The target is a SinR family protein: MAVYSISYDLNKEGQNYKDLIAEIKSFNGYCKVMDSYWFVSSNNDAQIVYSKLAKHIDKNDRLLVMQTSSNRQGWLDKDVWEWLNKHEIKSVV

The starting binder is a nanobody, numbered sequentially along its chain: QLQLVESGGGLVQAGGSMRLSCAASRNIDDYLMGWHRQAPGKQRELVAKITDVATNYADSVKGRFTISRDNTKNTVYLQMNSLKVEDTAVYYCAAEELDGLRLYWGQGTQVTVSS

Backbone model:
Amino acid sequence: MAVYSISYDLNKEGQNYKDLIAEIKSFNGYCKVMDSYWFVSSNNDAQIVYSKLAKHIDKNDRLLVMQTSSNRQGWLDKDVWEWLNKHEIKSVV
Amino acid sequence: QLQLVESGGGLVQAGGSMRLSCAASRNIDDYLMGWHRQAPGKQRELVAKITDVATNYADSVKGRFTISRDNTKNTVYLQMNSLKVEDTAVYYCAAEELDGLRLYWGQGTQVTVSS
């Protein structure tokens, strides 16, 4: 199980945004970090994670899926860090 | 305040089938709906979850259980087939806001699978 960061930039709101959030919350684990930035956990690789989310965006939108690592730093709510620690798997060398 | 009421539990023989229902007091369109279960002496675990766009199942129930929803009735279902003794648990309906973090639970319904 790997952790992916999900970031997006949507040009329109409404049903596409709702469907994107609903897809994010369908993963094994999810954590909202910022308004347009989430973590998800999945057994799939980044390409499959991306393809599930890409169904809900159009060509004017931006979407990035990137696997996380333990080499990270930030200023976030404590429960975001707790979520990462709980869902962190052996992705570090 | 969202209220969730489970029904349909009971006693069933191994290999049998059972359907659970979860009636919500409000519209469920904006919720992640799910079923969890807790066996005696074990931690509560996710069984299945559903939104308008996707479903997800625990590995232990894939191919045997099906989650579905009827938004016009504000109801979520769990169809359980090929039941095993290890499926014995209290089954809880859960709802989480899509746009938010609030999580609501039902009171649970007992499912007992006899050999």

Every structure and effect on binding here is a computer prediction, not a measurement.

After L98T, how well does this nanobody bind? Probably far less well than the starting design, our first reference. In the binder's CDR3 loop, L98 rests against the target's helix at K18 and A22, while its backbone hydrogen-bonds to K25. With threonine, the model cannot place the binder confidently. The shorter, more polar side chain probably fails to cover the surface that leucine buries.

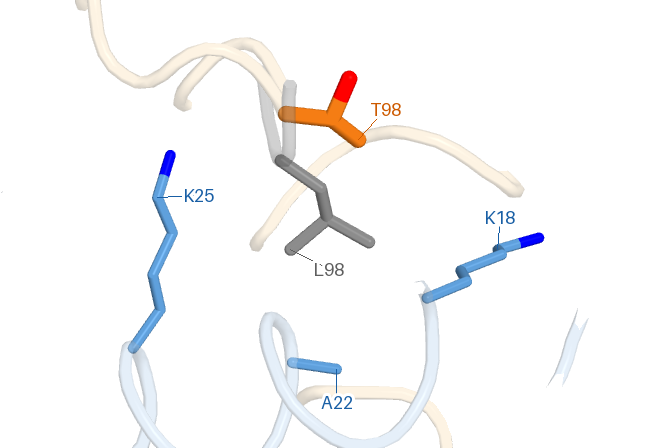
L98T overlaid on the reference pose, with the old side chain in gray, the new one in orange, and target K18, A22 and K25 in blue. Each close-up shows one of several predicted models, with close polar atoms joined by dashes; the text goes by what most predictions agree on, which may be fewer bonds.

Should we expect D30R to boost binding? No, expect a decline. D30, in CDR1, forms a salt bridge with the target's K18. The arginine design has no reliable pose, but a likely explanation is that two positive charges now meet where opposite charges were paired.

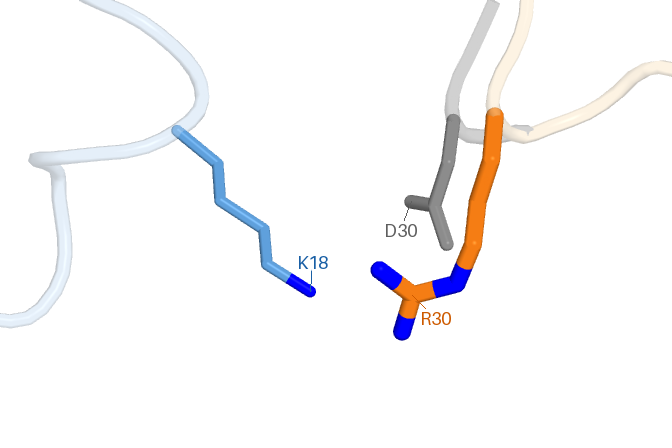
D30R beside target K18.

Does L32Q improve the fit to the target? No, predicted binding worsens sharply. L32, also in CDR1, leans on the target's Y30, an aromatic residue on a strand. Glutamine leaves the binder's placement uncertain, perhaps because its polar amide is costly to bury where a hydrocarbon sits comfortably.

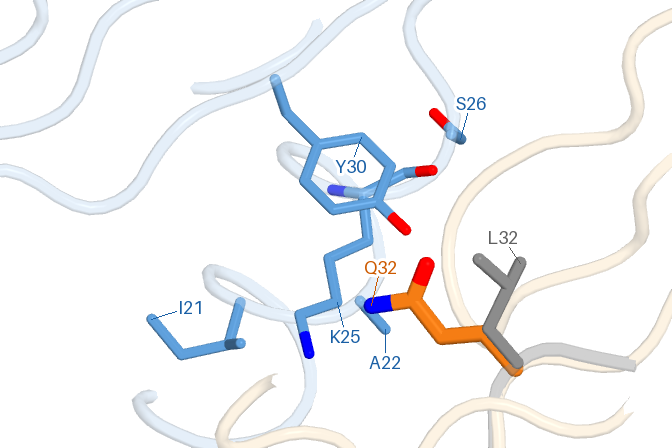
L32Q overlaid on the reference pose, near target I21, A22, K25, S26 and Y30.

In the model, does K49L tighten or loosen the complex? It loosens it greatly. From CDR2, K49 hydrogen-bonds to the target's backbone at K25 and F27 and lies against S26. No convincing pose emerges with leucine. Its side chain cannot donate hydrogen bonds, so the target's backbone carbonyls presumably lose their partner.

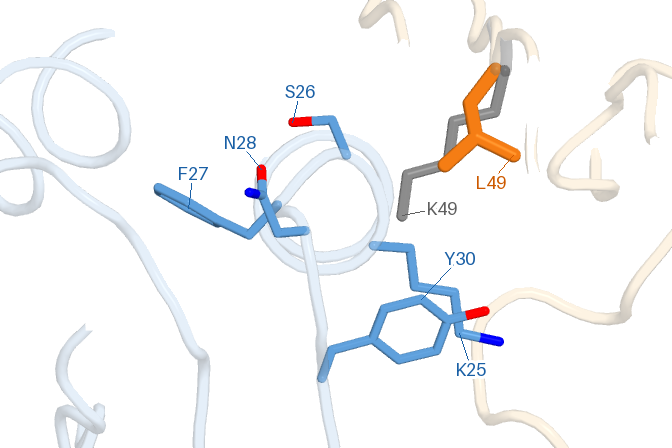
K49L overlaid on the reference pose, with target K25, S26, F27, N28 and Y30.

Does E97W leave the target bound more firmly than the reference does? No, much less firmly, according to the prediction. E97 in CDR3 meets the target's K25 through a backbone hydrogen bond, which tryptophan could in principle keep, yet the new design has no dependable pose. The contacts don't explain this, though a bulky ring might disturb the loop's shape.

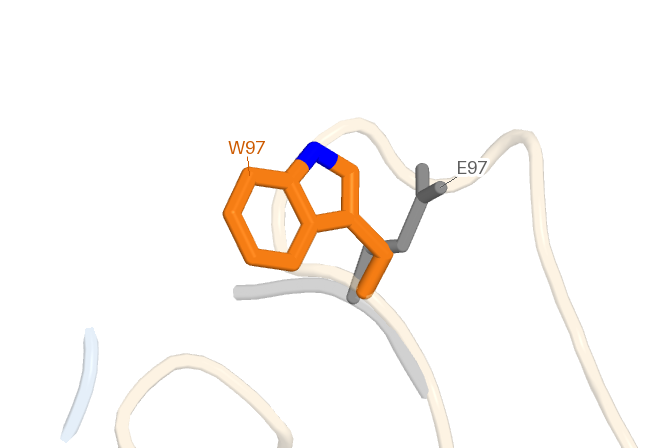
E97W overlaid on the reference pose, with no target residue close enough to draw.

In which direction does K49N push predicted binding? Steeply downward. The model no longer settles on a pose. Asparagine can donate hydrogen bonds, but it is probably too short to reach the target's backbone at K25 and F27 as lysine does. Together with K49L, this suggests that the position needs both length and a donor at the tip, and possibly the positive charge too.

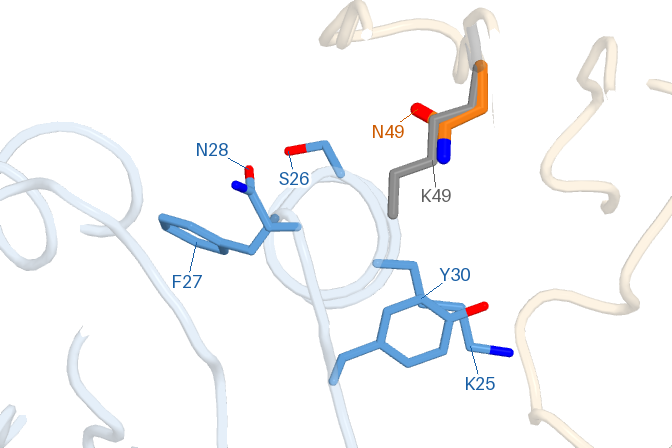
K49N overlaid on the reference pose, with target K25, S26, F27, N28 and Y30.

How well does the nanobody bind after G100S? Probably better than before. Both glycine and serine at this CDR3 position make a backbone hydrogen bond to the target's K25, so no new contact accounts for the gain. Serine is less flexible and may help hold the loop in its binding shape. The design with G100S becomes the reference.

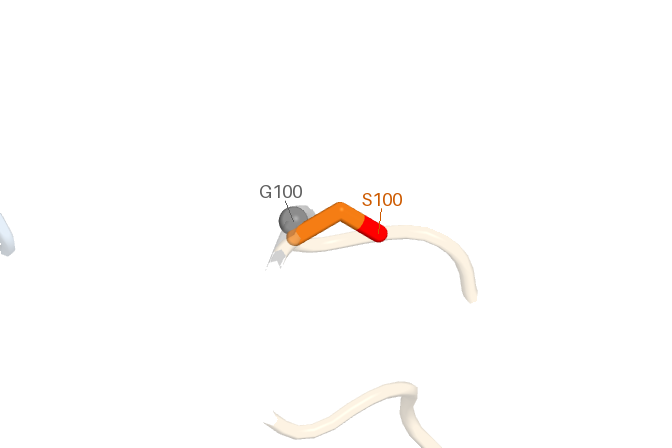
G100S, with no target residue near enough to show.

Is T51V likely to boost binding? No, expect a large decline. T51 in CDR2 sits against A22 on the target's helix, and with valine the binder has no trustworthy placement. The two side chains are nearly the same size, with a methyl replacing a hydroxyl, so the hydroxyl seems to matter, perhaps for polar contacts near the target's S26 or within the loop.

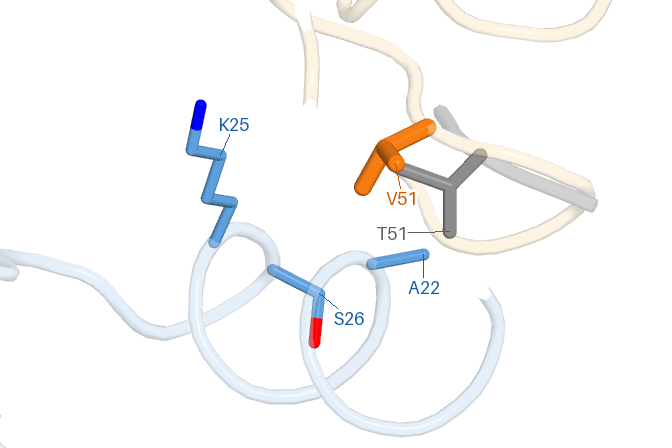
T51V near target A22, K25 and S26.

Does D29E make the interface more complementary? No, predicted binding is essentially unchanged. In the current reference, D29 of CDR1 only grazes the target's K18, and glutamate makes no consistent contact with the target. Lengthening a side chain at the rim while keeping its charge seems to matter little. The reference keeps D29.

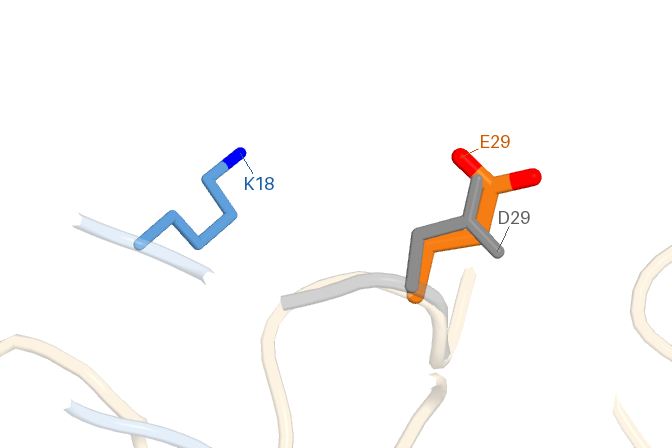
D29E with target K18.

Does A54R tighten or loosen the modelled complex? It loosens it considerably. A54 in CDR2 just brushes the target's E23 and S26. Arginine could in principle pair with that glutamate, but the model finds no clear way to seat the binder. There may be too little room, or the target's nearby K55 may repel the added charge.

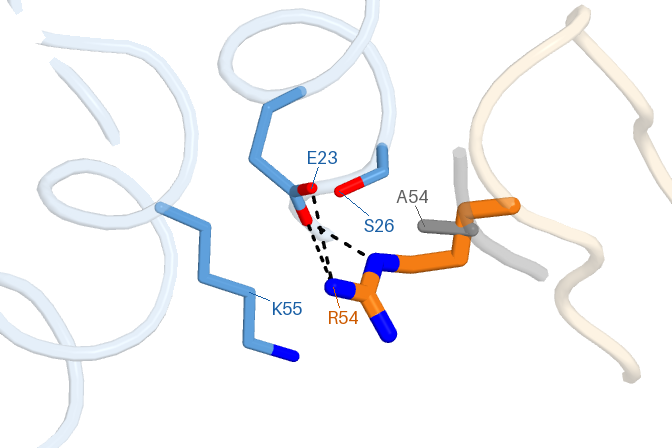
A54R near target E23, S26 and K55.

Is the target held more firmly with L32I than in the reference? No, the prediction is a weaker hold. Leucine contacts the target's Y30, whereas isoleucine contacts K25 instead, and the binder's L98 picks up a contact with target I21. These additions apparently don't make up for leaving the tyrosine. With L32Q also faring worse, the position seems to need leucine's shape as well as its hydrophobicity.

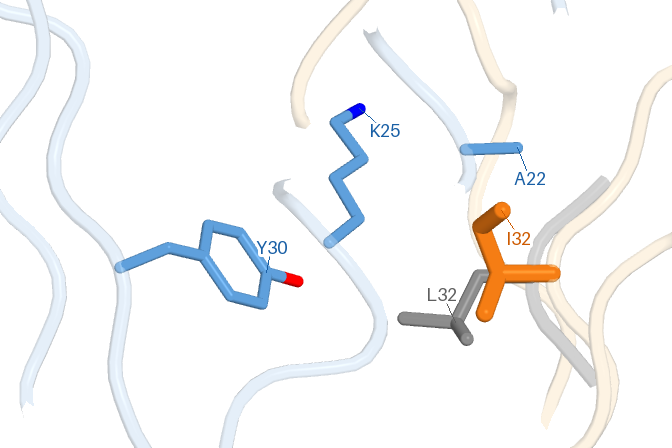
L32I among target A22, K25 and Y30.

Which way does E97P move predicted binding? Upward. The backbone hydrogen bond to the target's K25 survives, and proline adds no contact of its own. Its ring restricts the backbone, which may set CDR3 in a shape suited to that lysine, something the tryptophan tried here cannot do. E97P joins G100S in the reference.

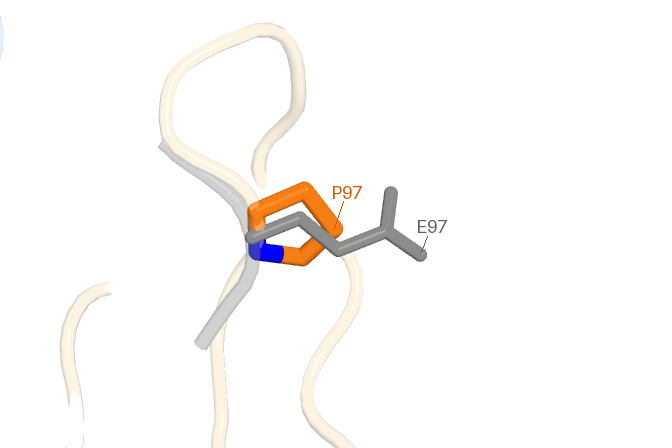
E97P, with no target residue within drawing range.

After E96Y, how well does the binder hold on? Probably far less well. E96 in CDR3 forms a salt bridge with the target's K25, hydrogen-bonds to Y30 and nestles against both. With tyrosine, the bound arrangement becomes uncertain. A large neutral ring cannot replace the charge pairing and may also crowd the site.

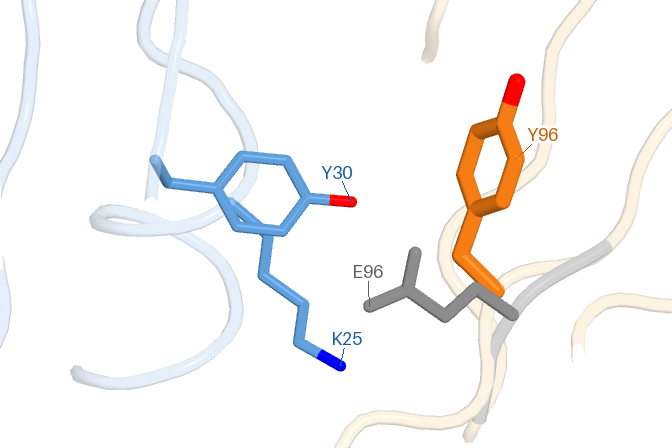
E96Y overlaid on the reference pose, beside target K25 and Y30.

Should we expect a boost in binding from L101F? Yes, a boost is likely. L101 in CDR3 only skims the target's K25, Y30 and K32. Phenylalanine settles against these and also reaches W38. Its broad, flat ring plausibly suits this patch of aromatic residues and lysine hydrocarbon stems. L101F is carried forward with E97P and G100S as the new reference.

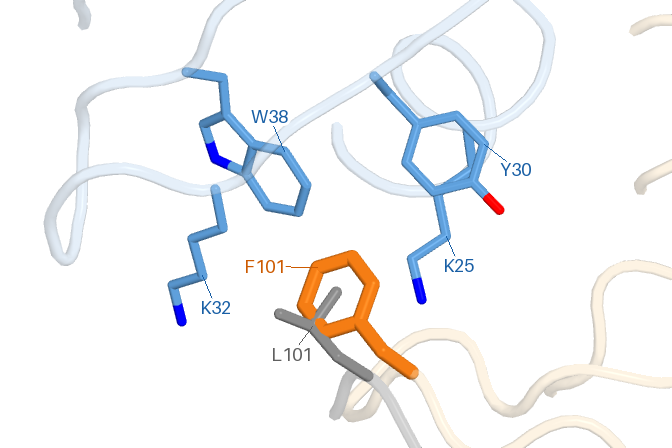
L101F with target K25, Y30, K32 and W38.

Does T55S improve the match between the two surfaces? No, computed binding stays about the same. Neither threonine nor serine at this CDR2 position keeps up any contact with the target, so the missing methyl group probably goes unnoticed at the interface. The reference retains T55.

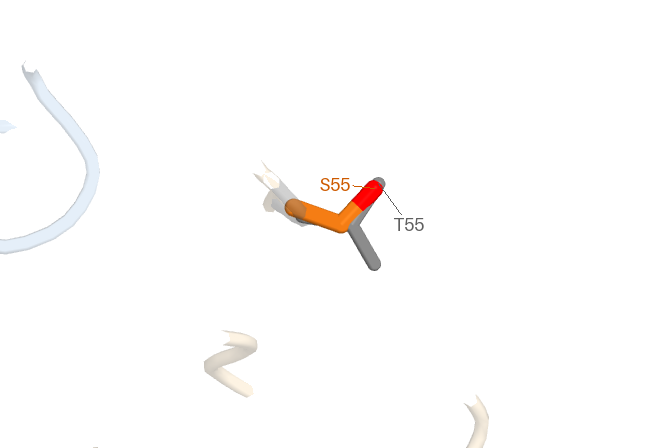
T55S, with no target residue close enough to appear.

In the model, is the complex tighter or looser with E96R? Much looser. Glutamate pairs with the target's K25 and hydrogen-bonds to Y30, while arginine yields no credible pose, probably because it brings a positive charge up to the lysine. Both a neutral and a positive replacement do badly, which points to the value of the acid, although both are also bulkier.

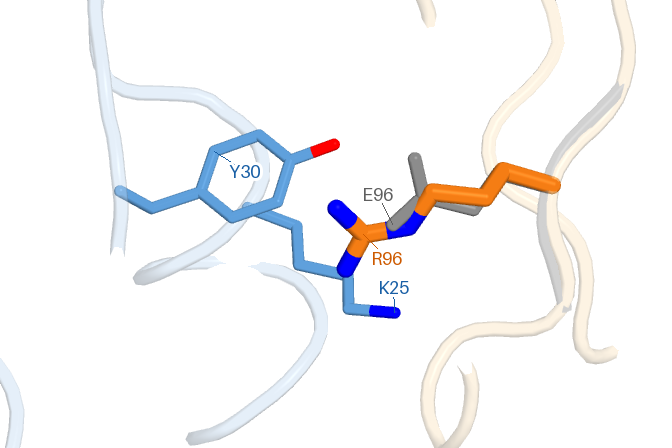
E96R overlaid on the reference pose, beside target K25 and Y30.

Does V53R give a firmer grip on the target than the reference has? No, the expected grip is far weaker. V53 in CDR2 tucks among the target's helical residues D19, A22, E23 and H56. Despite the acids nearby, the arginine design cannot be positioned with confidence. The site seems to be a shallow hollow that suits a compact hydrophobic group better than a long charged one.

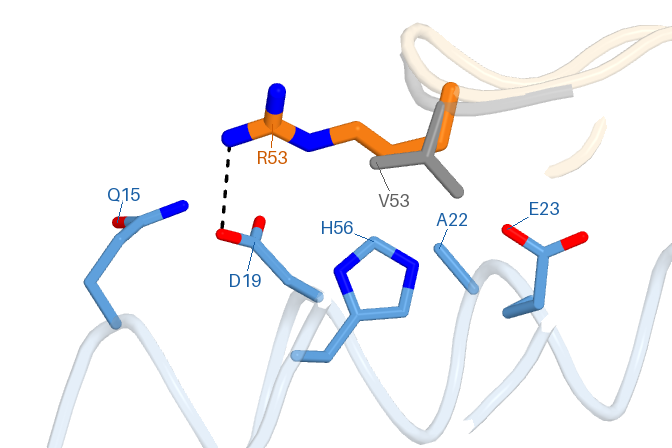
V53R among target Q15, D19, A22, E23 and H56.

In which direction does A54W shift predicted binding? Far downward. Where alanine lightly touches the target's E23 and S26, tryptophan presses on A22, E23, K25 and S26 and hydrogen-bonds to the backbone of A22. Elsewhere, the binder's F101 gains a contact with target C31, and its L32 moves from target Y30 to K25. The binder's K49 loses both its hydrogen bond to the backbone of target K25 and its contact with S26. The ring appears to win its contacts by displacing more valuable ones, and as with A54R, a small residue does better.

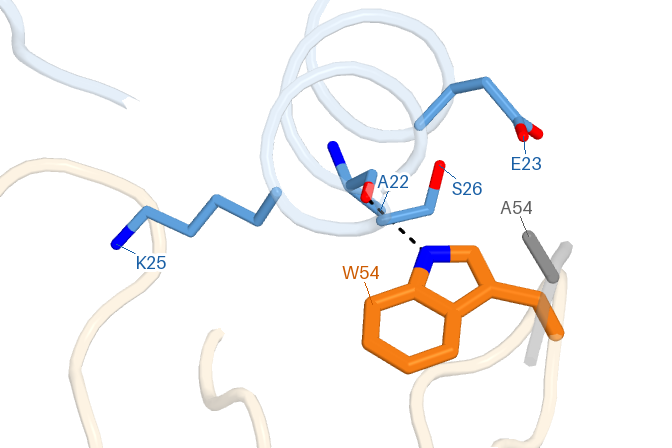
A54W with target A22, E23, K25 and S26.

With F101W, how well does the nanobody bind? Probably far less well than the reference. Tryptophan keeps phenylalanine's contacts with the target's Y30 and K32 and adds C31, but loses K25 and W38. The patch seems to have a preferred size: leucine hardly reaches it, phenylalanine fits, and the larger double ring has to sit differently.

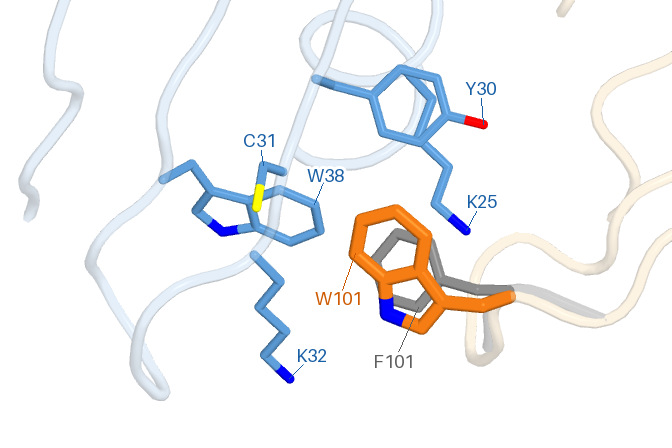
F101W with target K25, Y30, C31, K32 and W38.

The best design of the series carries E97P, G100S and L101F: QLQLVESGGGLVQAGGSMRLSCAASRNIDDYLMGWHRQAPGKQRELVAKITDVATNYADSVKGRFTISRDNTKNTVYLQMNSLKVEDTAVYYCAAEPLDSFRLYWGQGTQVTVSS

Its predicted binding is far better than that of the starting design, and the model has moderate confidence in its interface.

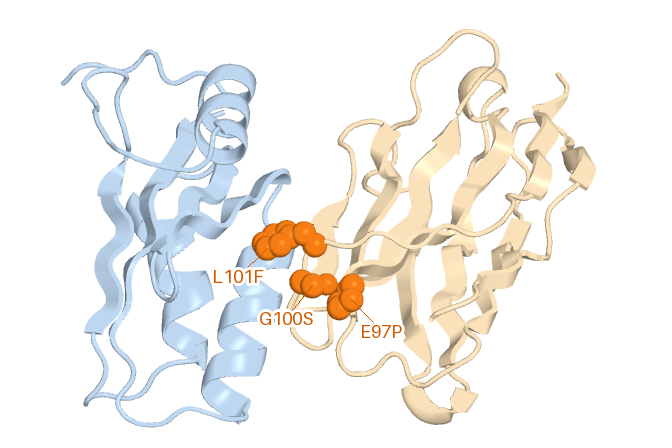
The whole final complex, with the target in pale blue, the binder in pale orange, and the side chains changed by E97P, G100S and L101F as orange spheres.

So what does this target want from a binder? The predictions favor a CDR3 built around the target's K25, with glutamate at binder position 96 for the salt bridge and backbone hydrogen bonds from positions 97, 98 and 100. Proline at 97 and serine at 100 help, possibly by steadying the loop. Leucine at 98 covers the target's helix, and phenylalanine at 101 spans the patch formed by target K25, Y30, K32 and W38.

In CDR2, the predictions favor a lysine at 49 to reach the target's backbone, a compact valine at 53 and a small residue at 54. They also favor threonine at 51, which hydrogen-bonds to target S26 in the best design. The binder's N56 hydrogen-bonds to target S26 and N28, though no design tests its importance. In CDR1, aspartate at 30 pairs with target K18, and leucine at 32 rests on target Y30. Binder positions 29 and 55 tolerate conservative changes.

The changes to avoid, by these predictions, are positive charges facing the target's K18 or K25, polar replacements for the binder's L32, V53 or L98, the loss of the amine at 49 or the hydroxyl at 51, and oversized side chains at 54, 97 or 101.